A site that combines greasy side chains, a polar loop and charges of both signs poses a problem of fit: a binder has to cover the nonpolar surface without burying a polar group that has no partner. The target here, a GIY-YIG domain-containing protein from an unclassified Brussowvirus, presented such a mixture, and the binder was a nanobody. All structures were computer predictions, and every effect on binding was inferred from the modelled interfaces, with nothing measured.

Target sequence: MNLKIYSITNKINNKKYIGVTKDLDTRKRKHFWELKNNRHSNEKLQRDCNVFGASALEVEILEELKYATKKEGFKKEVFYIGKYNSCDDGYNMSY

Starting nanobody: QVQLVESGGGLVQAGDSLTLSCAASGRISSNYNLGWFRQHPGKEREFVASIDLGTGKPYYADSVKGRFTISRDDVKNMVYLQMNSLKPEDTAVYYCAAFRRAGARRPFEPEYYWGQGTQVTVSS

A model of the two together, with the target as the first chain:
């Protein structure tokens, strides 16, 4: 499958959320709908969205994987979580 | 222990300028951004402007870019918000805040320090 590793970055404090999806447009719409309606399950991201506003959050593609397995996608997600320290100093809740 | 105290709010007319000041007491590490948020009546707080205490670089919300300027006096431990070309839409309580930047973690540092707020009212 074709996977995109992406970040949601708060451009004001540089904190990141790292995710992986096969459909970034749909996933991005879902993220922002939940955030704007105060219904996002990620407490850290929801809190900072309320404080800085949704306009502070920017989605970027970090890497595209063609013909990847879910396992390969997960390994890449973990790599970027480590690279940006996004569990301890960002929005990821776990690996 | 860090405390932030805002001053300079008031009632002005559209098109006027106003300068807000924030006095910080205590030591704020260079791991913080120091800046301003505002809260419109019935709305949640929104970001206005900040300055990175490590690099000195400013950041502005799109709604104020080109009209507002944030600056800092390290000797006096002060941050200023120069607000030009004020509009009725700028009417809000303005809060001075210090907030942590990613990649500069210190143990036991809070994510935020907030001031008490100062009212700015812009009449048409």
């Amino acid at each position: 499958m074709n996977l995109k590793i992406y970040s949601i970055t708060n451009k004001i404090n540089n904190k990141k959320y790292i995710g992986v999806t096969k459909d970034l447009d749909t996933r991005k719409r879902k993220h922002f709908w939940e955030l704007k309606n105060n219904r996002h399950s990620n407490e850290k991201l929801q809190r900072d969205c309320n404080v800085f506003g949704a306009s502070a959050l920017e989605v970027e593609i970090l890497e595209e994987l063609k013909y990847a397995t879910k396992k390969e996608g997960f390994k890449k997600e973990v790599f970027y979580i480590g690279k940006y320290n996004s569990c301890d100093d960002g929005y990821n809740m776990s690996y | 222990q860090v405390q932030l105290v805002e001053s300079g709010g008031g009632l002005v007319q559209a098109g006027d300028s106003l300068t807000l000041s924030c006095a910080a007491s205590g030591r704020i590490s260079s791991n913080y951004n120091l800046g301003w948020f505002r809260q419109h009546p019935g709305k949640e707080r929104e970001f206005v402007a900040s300055i990175d205490l490590g690099t000195g670089k400013p950041y502005y919300a799109d709604s104020v870019k080109g009209r507002f300027t944030i600056s800092r006096d390290d000797v006096k431990n002060m941050v200023y918000l120069q607000m030009n070309s004020l509009k009725p839409e700028d009417t809000a309580v303005y809060y001075c805040a210090a907030f942590r930047r990613a990649g500069a973690r210190r143990p036991f540092e809070p994510e935020y320090y907030w001031g008490q707020g100062t009212q700015v009212t812009v009449s048409s």

Residues are numbered sequentially along each chain, with no antibody numbering scheme. In the starting model, the nanobody's framework residues F37 and F47 covered a hydrophobic patch formed by target I12, V51 and F52. In CDR1, N33 hydrogen-bonded to the backbone of target I12. CDR3 followed the target loop from I12 to K15, and its R100 and E111 formed salt bridges with target D89 and K15, respectively. Each mutant of the nanobody was compared with the reference, meaning the best design up to that point.

S50→P/Y59→R/G103→N sharply reduced predicted binding. In the starting design, CDR2 residues S50 and Y59 had only grazed target I12 and K11, while the backbone of G103 in CDR3 had hydrogen-bonded to target D89. The mutant could not be placed reliably on the target. Proline may have distorted the strand, or arginine may have been repelled by K11, but no single mutation could be blamed.

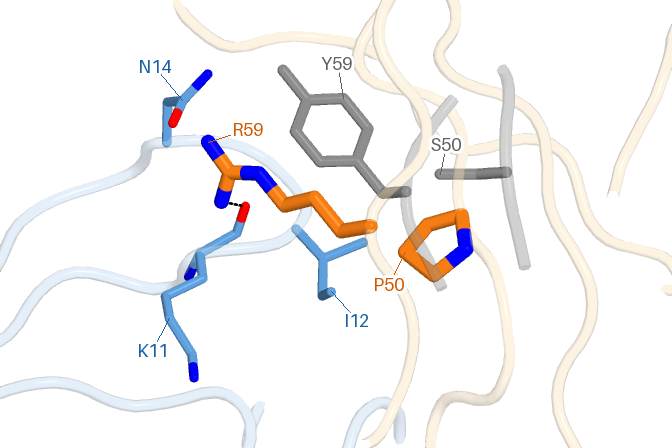
Y59→R and S50→P near target K11, I12 and N14, with old side chains in gray, new ones in orange and target residues in blue. Each close-up shows one of several predicted models, with close polar atoms joined by dashes; the text follows the consensus of the predictions, so the two can differ.

With A102→E/G103→F, predicted affinity increased, and this mutant became the reference. A102 had made a main-chain hydrogen bond with target N13 and rested against N14 and K15, whereas the glutamate only brushed N14. At 103, the backbone bond to target D89 gave way to a phenyl ring lying against K15 and D89. Elsewhere, framework D62 gained a hydrogen bond to target S55 and F99 left target F52. R100 lost its salt bridge, but also its unfavorable proximity to target K15. These trades did not reveal which mutation helped.

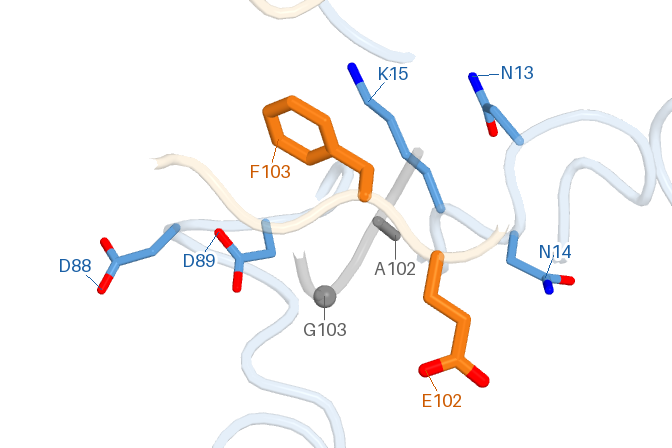
A102→E and G103→F beside target N13, N14, K15, D88 and D89.

Predicted binding fell steeply for N33→Y/F103→M/E111→Y. The mutations replaced the amide bonded to the target I12 backbone, the ring against target K15 and D89, and the carboxylate paired with K15. No dependable complex emerged, plausibly because polar anchors in both CDR1 and CDR3 were removed together.

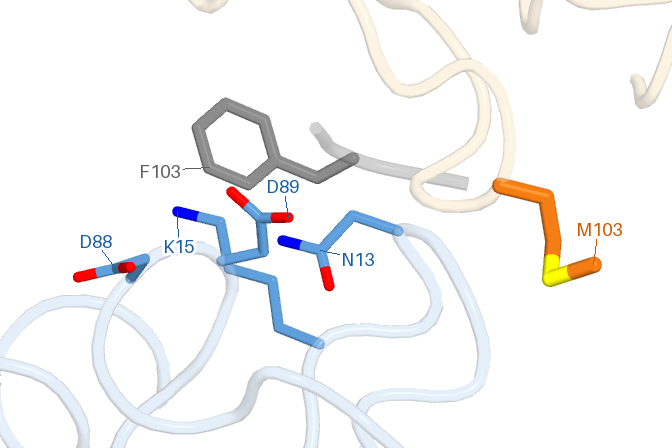
F103→M near target N13, K15, D88 and D89, with the mutant superimposed on the earlier pose.

N33→D caused a large decrease in predicted affinity. Aspartate lost the hydrogen bond to the target I12 backbone and kept only a glancing contact. It has nearly the shape of asparagine, but cannot donate a side-chain hydrogen bond and would be repelled by a backbone carbonyl, a likely reason for the loss. New bonds from the nanobody's R101 to the backbone of target K11 and I12 did not compensate, and Y59 also slipped off K11.

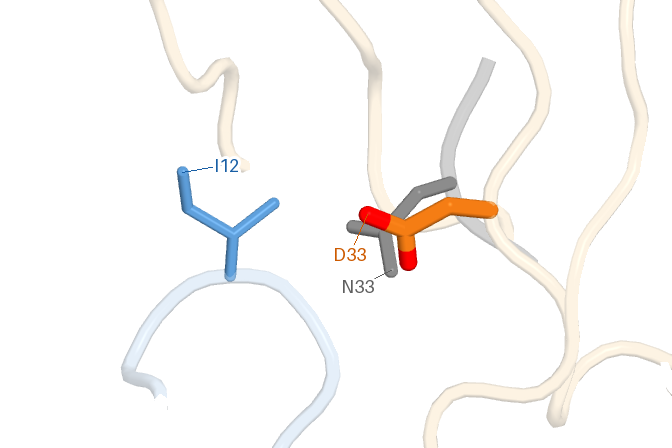
N33→D next to target I12.

F103→G greatly improved predicted binding and was carried forward. The ring's contacts with target K15 and D89 disappeared, and the restored glycine made no lasting contact of its own. However, F47 now reached target V51 and R101 settled against target N13, although Y59 left K11. Glycine probably let CDR3 adopt a shape that seated the rest of the nanobody better. The new reference differed from the start only by A102→E.

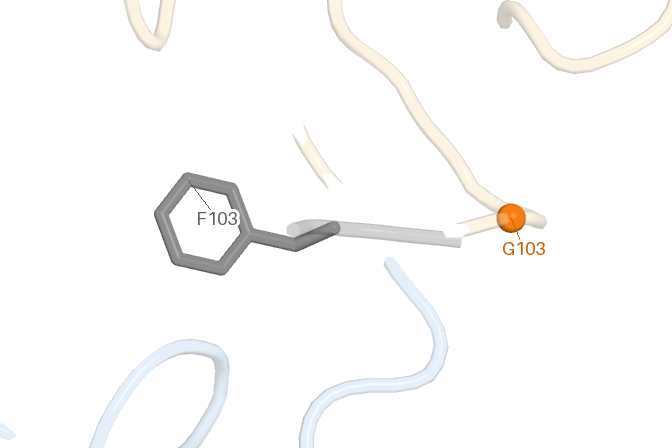
F103→G with the old binder superimposed on the new pose, and no target residue near enough to be drawn.

For A104→G, predicted affinity decreased. This CDR3 alanine had just skimmed target D89, and the glycine formed a backbone hydrogen bond to it, but R101 lost its contact with target N13. A second consecutive glycine may have loosened the loop at a cost greater than the new bond was worth.

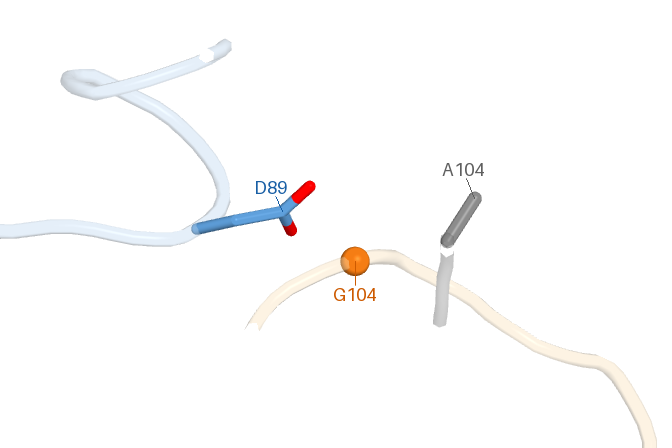
A104→G beside target D89.

The F99→I mutant showed reduced predicted binding. At the base of CDR3, the phenylalanine had covered target I12 and N13, while the shorter, branched isoleucine reached only I12. R101 also came away from N13. E102 gained backbone hydrogen bonds with target N13 and N14, but its charge now lay close to target D89. Both the thinner packing and this repulsion could have contributed.

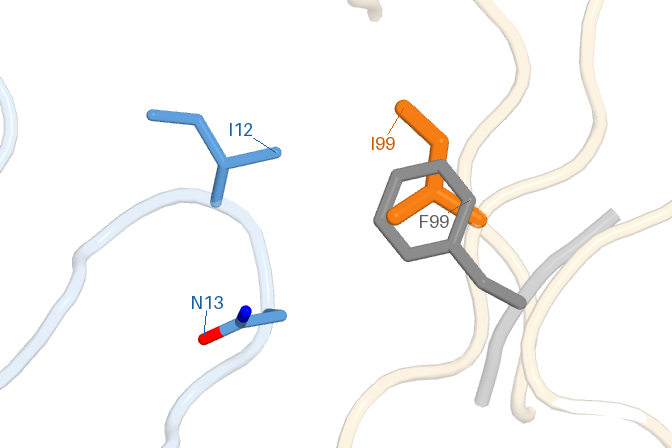
F99→I alongside target I12 and N13.

R101→F lowered predicted affinity by a wide margin. The arginine had lain along target N13 and N14, whereas the phenylalanine met target R47 and V51 in a different binding pose. A long side chain with a polar tip seemed to suit the asparagine-rich loop, and a nonpolar ring apparently could not hold the nanobody there.

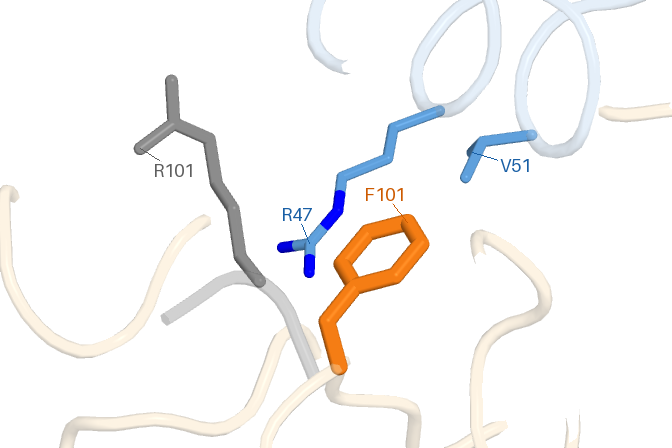
R101→F with target R47 and V51, the old binder superimposed on the new pose.

Predicted binding was reduced by P58→K/A104→G. Position 58 in CDR2 made no persistent contact as either proline or lysine, and G104 only brushed target K15 and D89. Y59 gained packing and a hydrogen bond to the backbone of target K11, but R101 again left target N13. That loss had also accompanied A104→G alone, so the glycine was the likelier cause, and the lysine's effect remained unknown.

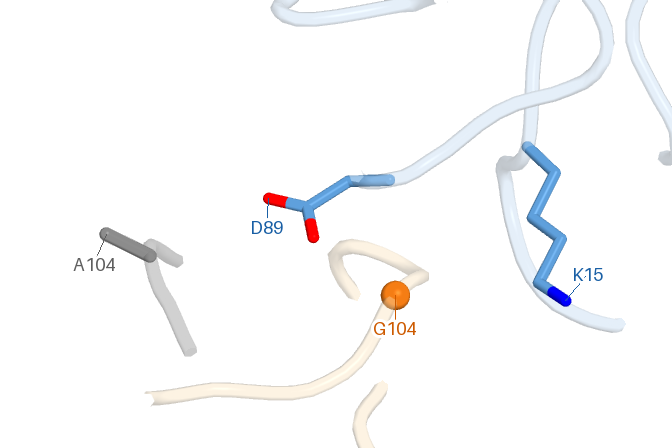
A104→G near target K15 and D89, with the old binder superimposed on the new pose.

N33→M/S50→I/E102→S brought a severe drop in predicted affinity. Methionine could not reproduce the asparagine's hydrogen bond to target I12, while S50 and E102 had been in only light contact with target I12 and N14. Loss of that bond or added bulk near I12 might have been responsible, but the mutant's placement was too uncertain to tell.

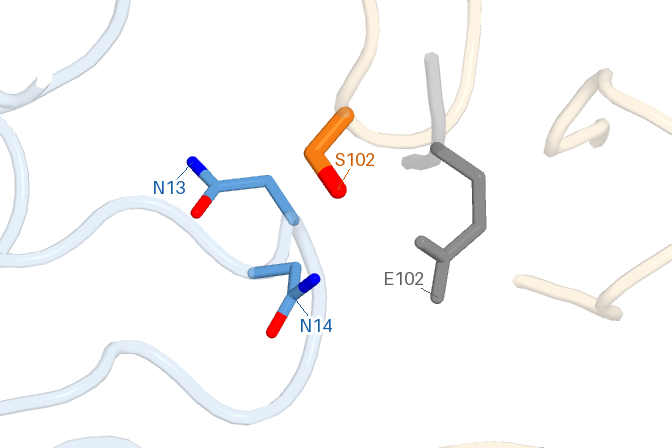
E102→S near target N13 and N14, with the mutant superimposed on the earlier pose.

S50→A/E102→A/E109→G improved predicted binding and gave a new reference. Where E102 had merely grazed target N14, the restored alanine fitted against N14, K15 and D89, and its backbone hydrogen-bonded to N13 and N14. F99 returned to target F52, R100 regained its salt bridge with D89, and R101 bonded to the backbone of target I12. A50 gave up the serine's faint contact with I12, and position 109 in CDR3 had no regular partner before or after. A small, neutral residue at 102 plausibly let the loop approach the acidic D89, but the three mutations were not separated.

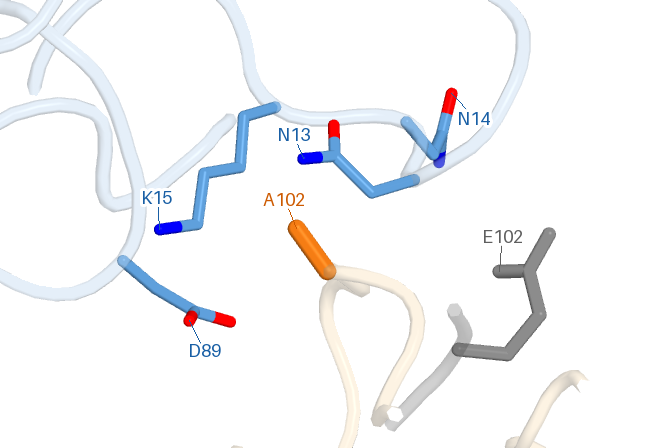
E102→A among target N13, N14, K15 and D89, with the old binder superimposed on the new pose.

With N33→Y/R101→K/E111→D, predicted affinity decreased drastically. N33 and R101 had both bonded to the target I12 backbone, and E111 had paired with target K15. No trustworthy pose was found. Although two mutations conserved charge, lysine lacks arginine's broad hydrogen-bonding head and aspartate has less reach than glutamate. Either shortfall, or the bulky tyrosine, could have mattered.

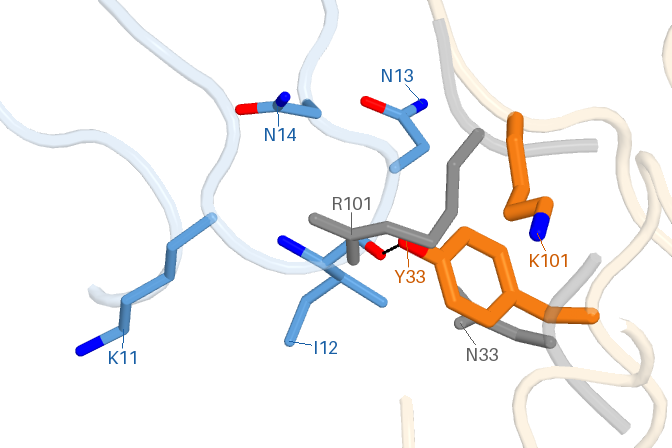
R101→K and N33→Y near target K11, I12, N13 and N14.

N33→F/R100→V/A104→Y reduced predicted binding. F33 exchanged the hydrogen bond to target I12 for a slight touch, V100 lost the salt bridge to target D89, and Y104, like the alanine before it, found no stable partner. F99 also lifted off target I12 and F52. R101 gained a bond to the target K11 backbone and contact with N14, but the added hydrophobic side chains apparently supplied little to replace the polar links.

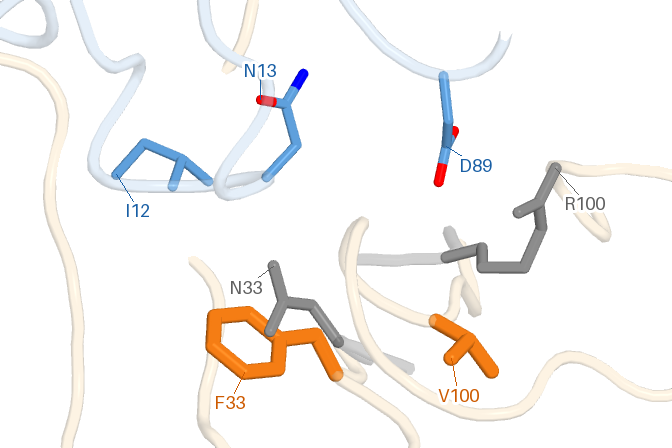
N33→F and R100→V with target I12, N13 and D89.

Made on this newer reference, F99→I left predicted binding essentially unchanged. Isoleucine again touched only target I12, giving up N13 and F52, and R101 lost its hold on I12 and N13. The contacts did not explain this tolerance. One possibility was that the earlier penalty had depended on E102 approaching target D89, a repulsion that A102 could not produce.

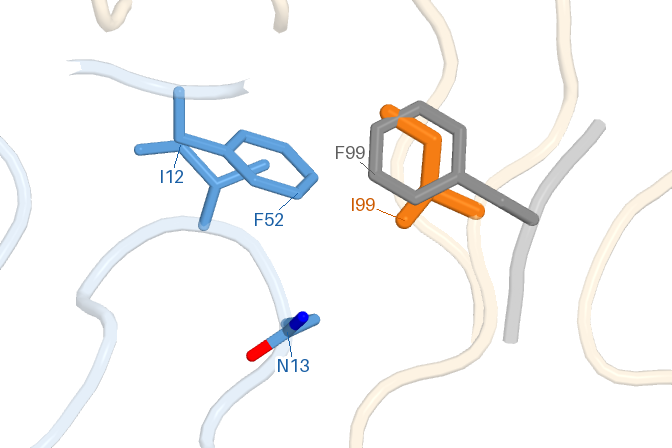
F99→I beside target I12, N13 and F52.

Predicted affinity was much lower for R100→N/R101→W/A102→N. These consecutive CDR3 residues had provided the salt bridge to target D89 and a close, hydrogen-bonded fit along target I12 to K15. The mutant had no well-defined position on the target, perhaps because the whole segment changed in charge and bulk at once.

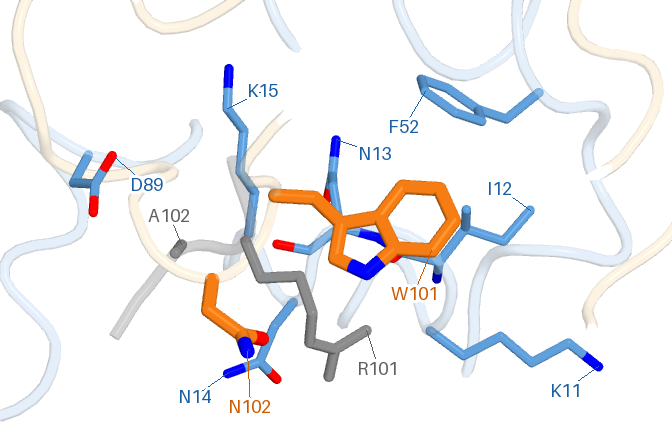
R101→W and A102→N near target K11 to K15, F52 and D89, with the mutant superimposed on the earlier pose.

N33→R/A102→M/Y112→F reduced predicted binding markedly. R33 preserved the hydrogen bond to the target I12 backbone, although R101 lost its own. M102 kept the main-chain bond with target N13 and extended its packing to target Y84, but lost the bond to N14. At the end of CDR3, F112 lay against target V51 and F52, where the tyrosine had only grazed F52. The contacts accounted poorly for so large a loss, though the longer side chains at 33 and 102 may have strained the fit.

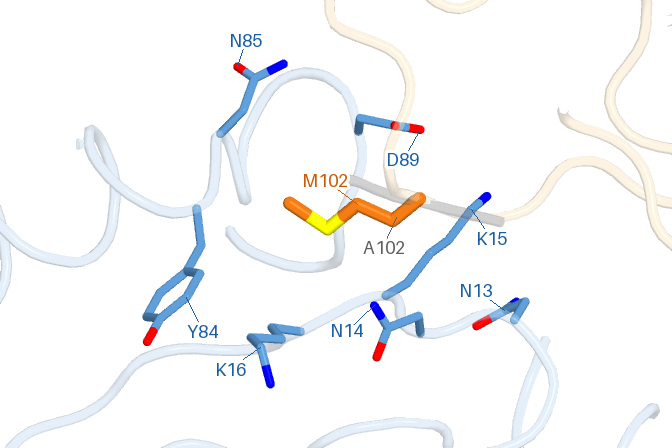
A102→M near target N13 to K16, Y84, N85 and D89.

The best design overall was the reference produced by S50→A/E102→A/E109→G.

Final nanobody: QVQLVESGGGLVQAGDSLTLSCAASGRISSNYNLGWFRQHPGKEREFVAAIDLGTGKPYYADSVKGRFTISRDDVKNMVYLQMNSLKPEDTAVYYCAAFRRAGARRPFGPEYYWGQGTQVTVSS

Its interface was modelled with confidence, and its predicted binding was greatly improved over the start. Because positions 102 and 103 had reverted, it differed from the start only by S50→A and E109→G. Neither new residue contacted the target consistently, so their benefit was presumably indirect, perhaps through loop shape or charge, and could not be divided between them.

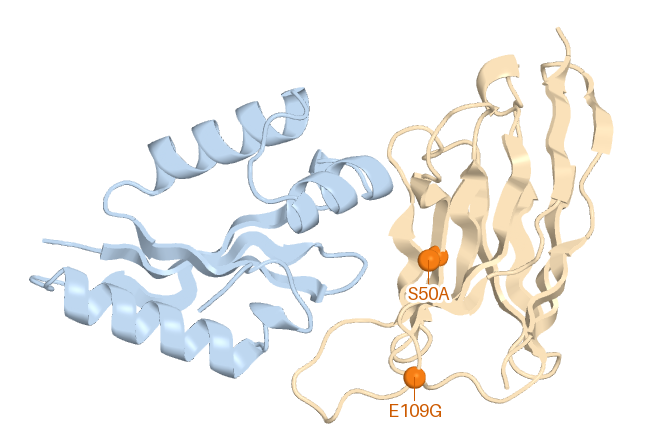
The whole final complex, with the target in pale blue, the nanobody in pale orange and side chains that differ from the start as orange spheres.

The predictions favored a binder that satisfied the backbone of the target's I12 to N14 loop while covering the neighboring hydrophobic patch. That meant a compact hydrogen-bond donor at 33, with asparagine outperforming every mutant that replaced it, and arginine at 101. A small A102 sat close against the loop, followed by a flexible G103 and an alanine at 104. Aromatic F37, F47, Y59 and F99 shared the covering of target I12, V51 and F52, although isoleucine was tolerated at 99 in one background. R100 and E111 matched the charges of target D89 and K15, and D62 bonded to target S55. The clearest things to avoid, by these predictions, were an acid at 33, phenylalanine at 101 or 103, and a second glycine at 104.